A tryptophan near the end of the target chain was the landmark of this site, a patch of aromatic side chains on strands bordered by loops. The target was a legumin type B-like protein from Pentapetalae, and the binder was a nanobody. All structures were computed, and every verdict on binding came from a prediction rather than a measurement.

Target sequence: METDLSPKLAKKVYGGDGGAYYAWCPEELPMLRQGNIGAAKLALEKNGFALPRYSDSAKVAYVLQGSGVAGVVLPEKEEKVVAIKKGDAIALPFGVVTWWYNKEDTELVVLFLGDTKTGHKAGSFTDFYLTGSNGIWRCARY

Starting nanobody: DVQLVESGGGLVQPGGSLRLSCAASESSFSKYTMAWYRQGPGEQRELVAVILSDGNAGYADSVKGRFTISRDNAKNMVYLLMSNLRPEDTAVYYCNRIRGSPWGQGTQVTVSS

Here is the predicted structure of the unmutated complex.
């Protein structure tokens, strides 16, 4: 019938001791499907580590809050570890593997926006994990 | 390319301990996040522990408090100290960088009474 334009909150997709990952779903935001736009966010508590993953979509990651470290591994390339802070953006081309880590007390919040045109589902990211399961761990020094 | 050789596995009784070793063949090892994975019979390989270049470590819930990952960058070594082993820890254990290829042969850990 009518397209629902009401603003929506992201829904939790998975989490763990170190934080959670959220996505805006095209079922609740139909214009994401129509526009082939994916949207998700990652929230990491202190010592939160988001396990390595890659996506069926190219994305921009934008740091909404906090600071931390990201690992970025292009196909056939060495891992690059970069410091990130509020306001930073990182381009994440198709096939890149990323992990995210918050060493600071302030919650790290990263927004992911991307083009889902070549993805498995319009308006939604499909993420894949390097062997094993998804998750967000809490790290410690020992 | 980094070549990785796992060792230290064996047969152990429940409650026992083992220390796995991973030898890396090349320089630049100290810059990588390193990890231990395991693969049980008929299962997919799963991430068990990670160690970041700064020495901070993370663990899967199933092993937290029992396993300790460590690294010796001068020797290009990664270790996994496994304590209070359980039958469900039975698997082939592999080490690797976060980007997982190529895999070594792994080292078999069998926990059985």
């Amino acid at each position: 019938m009518e397209t629902d334009l009401s603003p929506k909150l992201a829904k939790k997709v998975y989490g763990g001791d170190g934080g959670a990952y959220y996505a805006w779903c095209p079922e609740e935001l139909p214009m994401l499907r129509q526009g082939n736009i994916g949207a998700a966010k990652l929230a990491l508590e202190k010592n939160g580590f988001a396990l390595p993953r890659y996506s069926d979509s190219a994305k921009v990651a934008y740091v909404l809050q906090g600071s931390g470290v990201a690992g970025v591994v292009l196909p056939e390339k060495e891992e690059k570890v970069v410091a990130i802070k509020k306001g930073d953006a990182i381009a994440l081309p198709f096939g890149v593997v990323t992990w995210w880590y918050n060493k600071e007390d302030t919650e790290l919040v990263v927004l992911f926006l991307g083009d889902t045109k070549t993805g498995h589902k319009a308006g939604s990211f499909t993420d894949f994990y390097l062997t094993g399961s998804n998750g967000i761990w809490r790290c410690a020094r020992y | 390319d980094v070549q990785l050789v796992e060792s230290g596995g064996g047969l152990v009784q429940p409650g026992g301990s083992l220390r796995l070793s991973c030898a890396a063949s090349e320089s630049s090892f100290s810059k990588y996040t390193m990890a231990w994975y395991r693969q049980g019979p008929g299962e997919q390989r799963e991430l068990v522990a990670v160690i970041l270049s700064d020495g901070n470590a993370g663990y899967a819930d199933s092993v937290k408090g029992r396993f300790t990952i460590s690294r010796d960058n001068a020797k290009n070594m990664v270790y996994l100290l496994m304590s209070n082993l359980r039958p469900e820890d039975t698997a082939v254990y592999y080490c690797n960088r976060i980007r997982g290829s190529p895999w070594g042969q792994g080292t078999q850990v069998t926990v059985s009474s």

Numbering runs sequentially along each chain, not by an antibody scheme. At the start, that tryptophan, target W137, lay against binder L47, V50 and A60. In CDR2, L52 rested on target F49 and Y101. In CDR3, I98 met target P52 and W99, while Y32 and T33 of CDR1 reached the target's acidic loop at E78 and E79.

## Round 1: A57L+G58F

A57L+G58F, in CDR2, left the prediction about level with the start. L57 kept the backbone hydrogen bond to target A140. Where glycine had only grazed the target, F58 met F49, Y101, W137, R138 and C139. Binder Y59 gained contact with target A140, but V50 lost target W137, suggesting that new packing partly replaced old. Neither edit was kept.

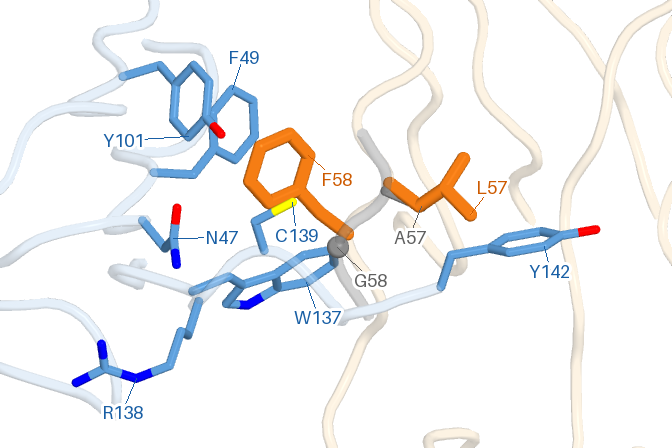
A57L+G58F near target F49, Y101, W137 and C139, with old side chains gray, new ones orange and target residues blue. Throughout, dashed lines are the polar contacts of just the one model drawn; the text counts only contacts that most of the models share.

## Round 2: Y32L+R99F

Y32L+R99F was predicted to stabilize the complex and became the working design. In CDR1, L32 gave up the tyrosine's contacts with target E78 and E79. In CDR3, arginine had rested on target V73, whereas F99 also reached E79, V97 and W99, a largely nonpolar surface suited to a ring. Binder D54 and N56 gained hydrogen bonds to target Y101 and N47, respectively. The benefit could not be assigned to either edit alone.

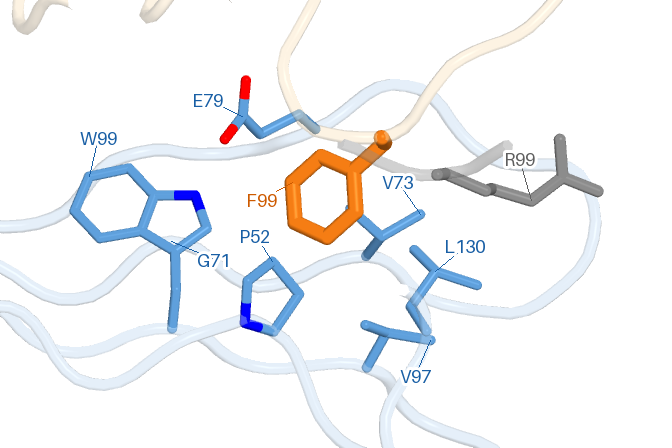
R99F among target V73, E79, V97 and W99.

## Round 3: A57S+I98E

A57S+I98E came out far behind in the prediction and was dropped. The variant could not be placed reliably on the target. Binder A57 had bonded through its backbone, which serine could also do, but I98 had lain against target F49, P52 and W99. Burying a carboxylate there was a plausible cause, though it was not tested separately.

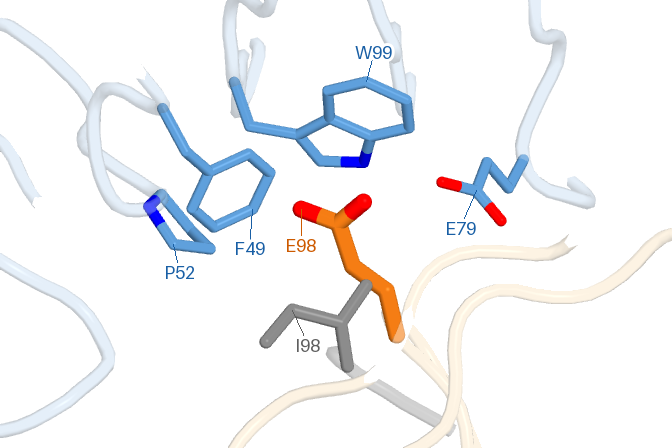
I98E laid onto the earlier design's pose, beside target F49, P52, E79 and W99.

## Round 4: G58F

G58F, now on its own, underperformed in silico. The ring again covered target F49, Y101, W137 and C139, but the binder shifted. Although its T33 regained hydrogen bonds to target E79, its L47, V50 and L52 lost their packing on target L51, W137 and F49, respectively. Binder E26 also approached the like charge of target E78. The added bulk appeared to displace its neighbors, and glycine stayed.

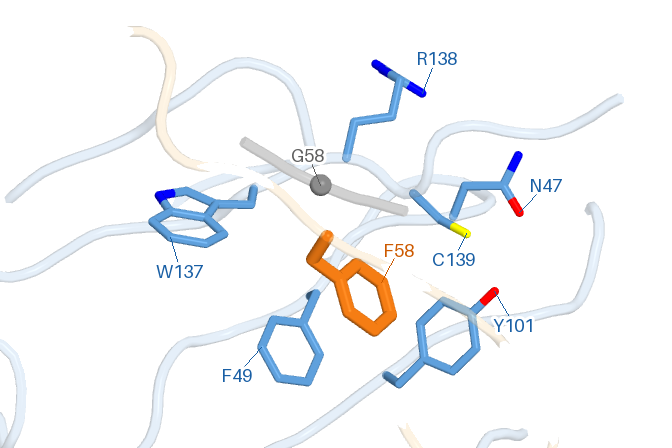
G58F with target F49, Y101, W137 and C139.

## Round 5: F99R+S101T

F99R+S101T made little predicted difference and was not adopted. The restored arginine lost the ring's contacts with target E79 and W99, but lay along V73, P75, V97 and L130 and hydrogen-bonded to the backbone of V73 and G95. Binder position 101 made no lasting contact either way. Arginine thus seemed a workable alternative here, which cautioned against crediting round 2 to phenylalanine alone.

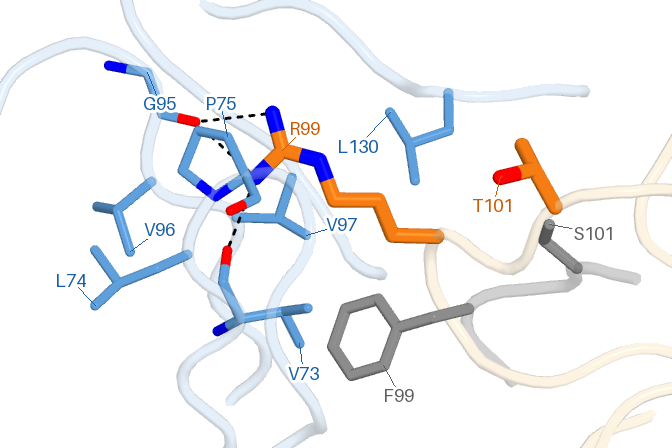
F99R+S101T near target V73, P75, G95, V97 and L130.

## Round 6: T33Y

T33Y was predicted to destabilize the complex severely and was rejected. The CDR1 threonine had only brushed target W99, and with tyrosine no dependable binding arrangement emerged. The position probably lacked room for a ring, since a light contact need not mean an empty pocket.

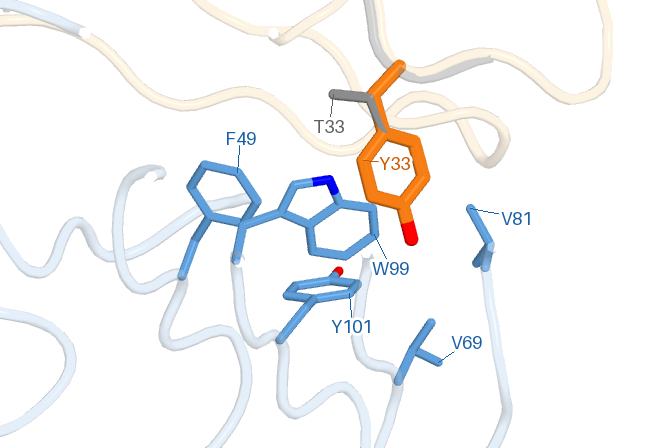
T33Y laid onto the earlier design's pose, among target F49, V69, V81, W99 and Y101.

## Round 7: G58Y+F99K

For G58Y+F99K, the predicted effect was strongly negative, and the working design stood. The variant's placement was too uncertain to read contacts from. A ring at binder position 58 had already been unfavorable in this background, and lysine may have replaced F99 poorly against target V73, V97 and W99, lacking the flat group that phenylalanine and arginine share.

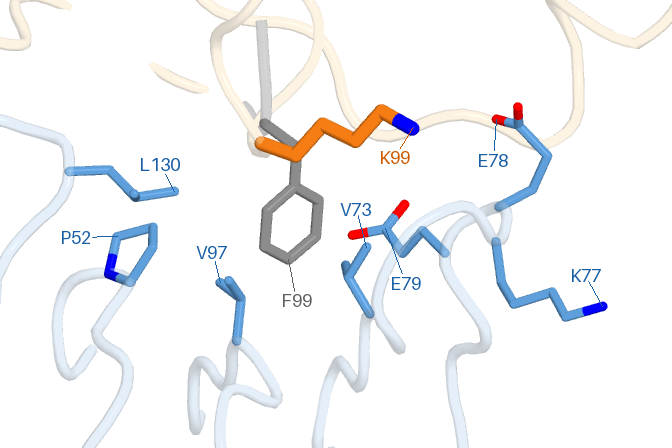
F99K with target P52, V73, E78, E79 and V97.

## Round 8: T33S

T33S came out far ahead in the prediction and was carried forward. Serine, like threonine, made only glancing contact with target W99, while elsewhere binder F99 gained a backbone hydrogen bond to target E79. Removing a methyl group may have eased crowding and let CDR3 settle, but the contacts did not fully explain so large a gain.

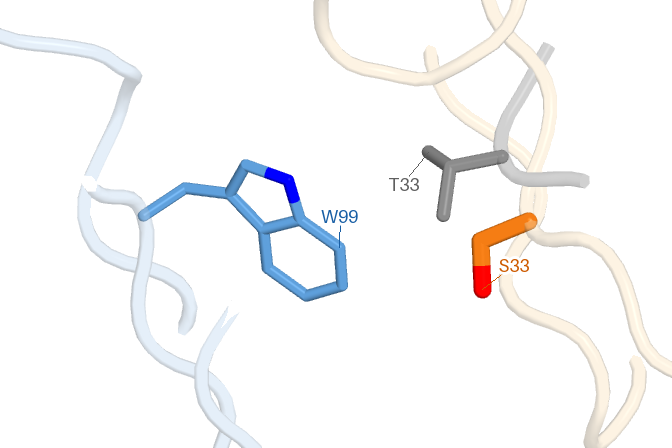
T33S beside target W99.

## Round 9: L52V+D54N

L52V+D54N was expected to hurt binding and was set aside. The binder took a different pose, in which the shorter V52 kept target F49 but traded Y101 and C139 for W99. Binder D54 had hydrogen-bonded to target Y101 and R141, whereas N54 merely skimmed W99 and Y101. Either edit could have loosened the seating of CDR2.

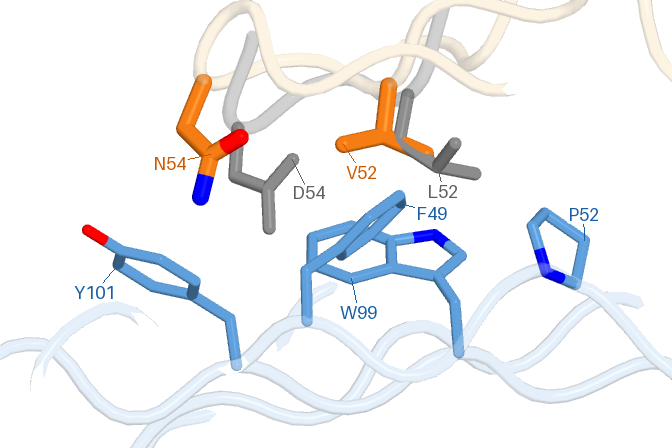
L52V+D54N near target F49, W99 and Y101, with the old binder laid onto the new pose.

## Round 10: S33G

With S33G, the prediction was essentially unchanged, and serine remained. Glycine lost even the faint contact with target W99. Taken with the threonine and tyrosine results, this suggested that small size mattered more at this position than a hydroxyl group.

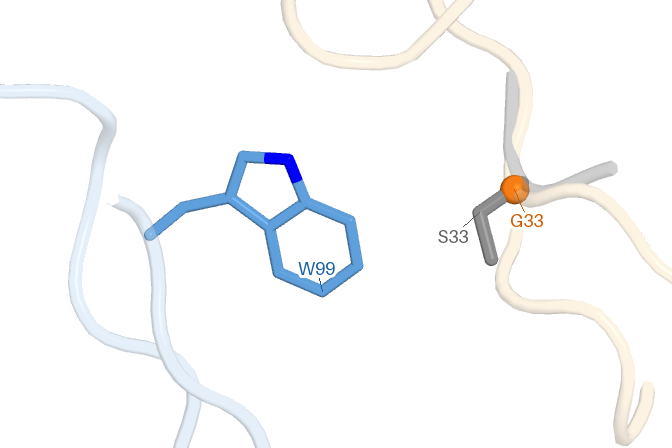
S33G beside target W99.

## Round 11: Y59N

Y59N performed about as well in silico as the working design and was not retained. The CDR2 tyrosine had sat at the fringe of target W137. Asparagine instead hydrogen-bonded to target Y142, which binder A57 now touched too. Such a bond may bring little when water can satisfy the same groups.

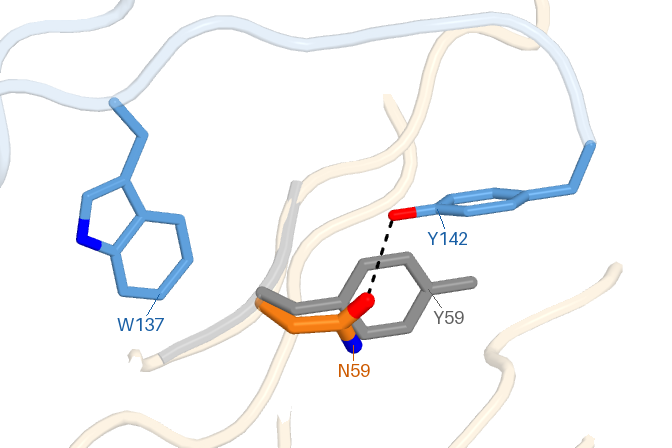
Y59N with target W137 and Y142.

## Round 12: L52Q+Y59D

L52Q+Y59D underperformed by a wide margin in silico and was discarded. Q52 kept target Y101 but lost F49 and C139, while D59 stayed marginal to W137. In the framework, binder L47 lost its packing on target L51 and its backbone bond to T131. A polar amide probably suited the aromatic patch poorly, although the new charge at position 59 could also have contributed.

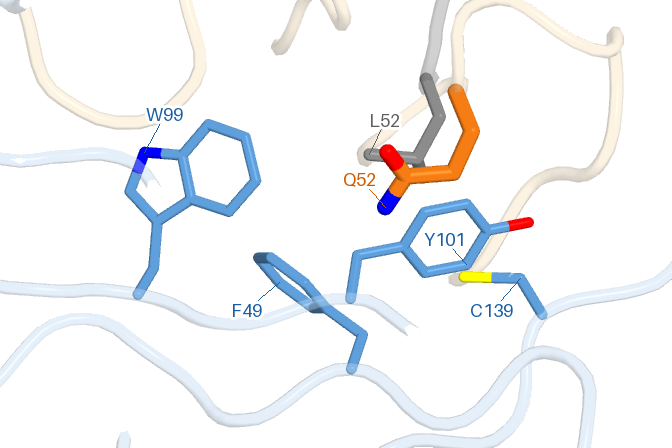
L52Q among target F49, W99, Y101 and C139.

## Round 13: N56L+Y59E

N56L+Y59E was expected to hurt greatly, so neither edit was kept. Binder N56 had hydrogen-bonded to target N47, Y101 and the R141 backbone, whereas leucine offered only packing against Y101 and R141. E59 hardly reached target W137. Binder D54 lost its bond to target Y101, and the bond from L47 to target T131 vanished again. That repeated loss cast suspicion on an acid at position 59, without isolating it.

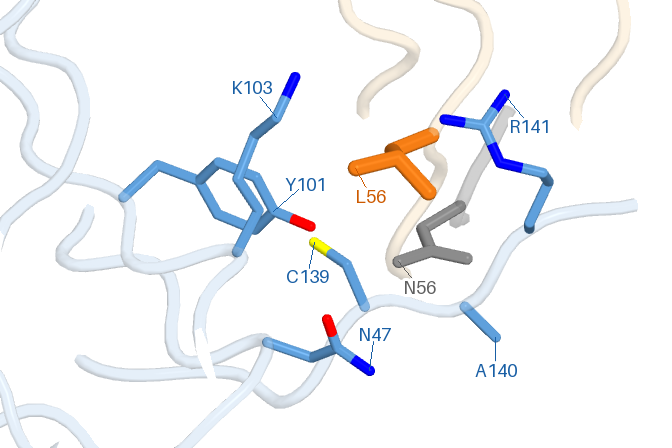
N56L near target N47, Y101, A140 and R141.

## Round 14: L52W+A57M

L52W+A57M outperformed the working design in silico and replaced it. W52 held the leucine's contacts with target F49, Y101 and C139 and extended to W99. M57 preserved the backbone bond to target A140 while laying its side chain along R141 and Y142. Binder L47 and Y59 gained packing, and D54, N56 and I98 lost some. Broader nonpolar coverage plausibly explained the gain, which belonged to the pair.

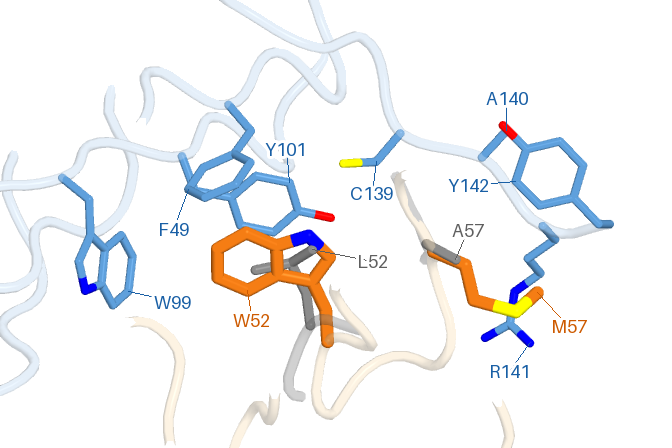
L52W+A57M with target F49, W99, Y101, R141 and Y142.

## Round 15: G55Y+N56W

The predicted effect of G55Y+N56W was roughly neutral, and the pair was not adopted. Y55, like glycine, scarcely touched the target. W56 exchanged hydrogen bonds to target N47 and Y101 for packing across N47, C139, A140 and R141. Binder S101 gained contacts with target E76 and K77, but D54 lost its hydrogen bonds and R97 its salt bridge to target E78. The new contacts apparently offset the polar losses.

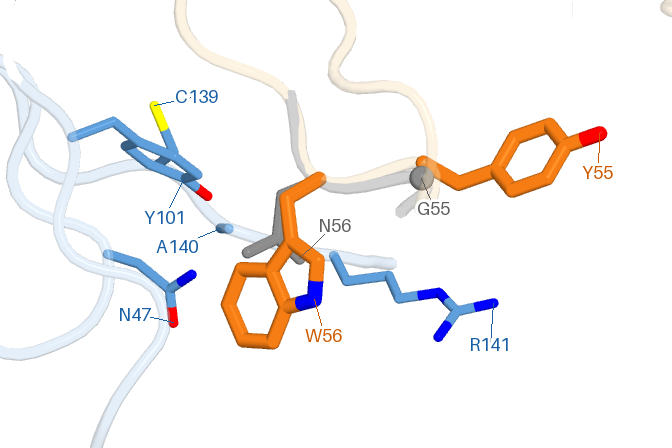
G55Y+N56W near target N47, Y101, C139, A140 and R141.

## The resulting design

The best design came from round 14. It carried Y32L+T33S+L52W+A57M+R99F and stood far ahead of the start in the prediction, with a confidently modelled interface.

Final nanobody: DVQLVESGGGLVQPGGSLRLSCAASESSFSKLSMAWYRQGPGEQRELVAVIWSDGNMGYADSVKGRFTISRDNAKNMVYLLMSNLRPEDTAVYYCNRIFGSPWGQGTQVTVSS

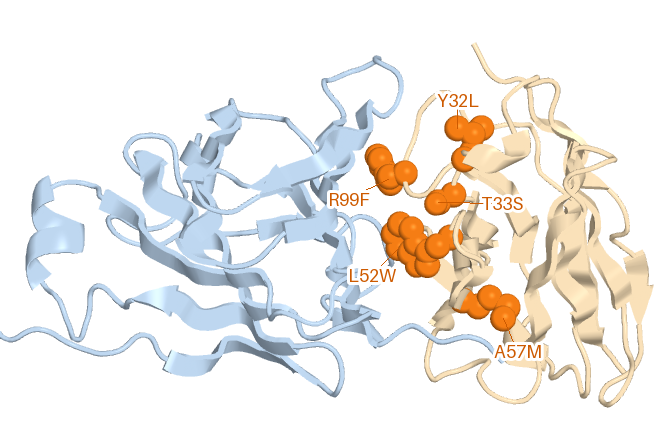
The whole final complex, with the target pale blue, the binder pale orange and side chains that differ from the start as orange spheres.

The predictions favored a binder that covered the target's F49, W99, Y101 and W137 with nonpolar side chains, supplied by L47, V50, A60, I98 and a large hydrophobic residue at position 52. Binder position 99 accepted phenylalanine or arginine against target V73 and V97, and methionine at 57 reached target R141 and Y142. Around this core, the backbones of binder R45, L47 and M57 paired with target G132, T131 and A140. Binder D54, N56 and R97 added polar contacts, though these could be traded for others.

The clearest predicted preference was for small residues at two binder positions: serine or glycine at 33, and glycine at 58. The predictions argued against a ring at 33, and rings at 58 were at best neutral despite their extra contacts. On the less certain evidence of paired edits, they also disfavored a shorter or polar residue at 52, leucine at 56, lysine at 99, and acidic side chains at 59 or 98.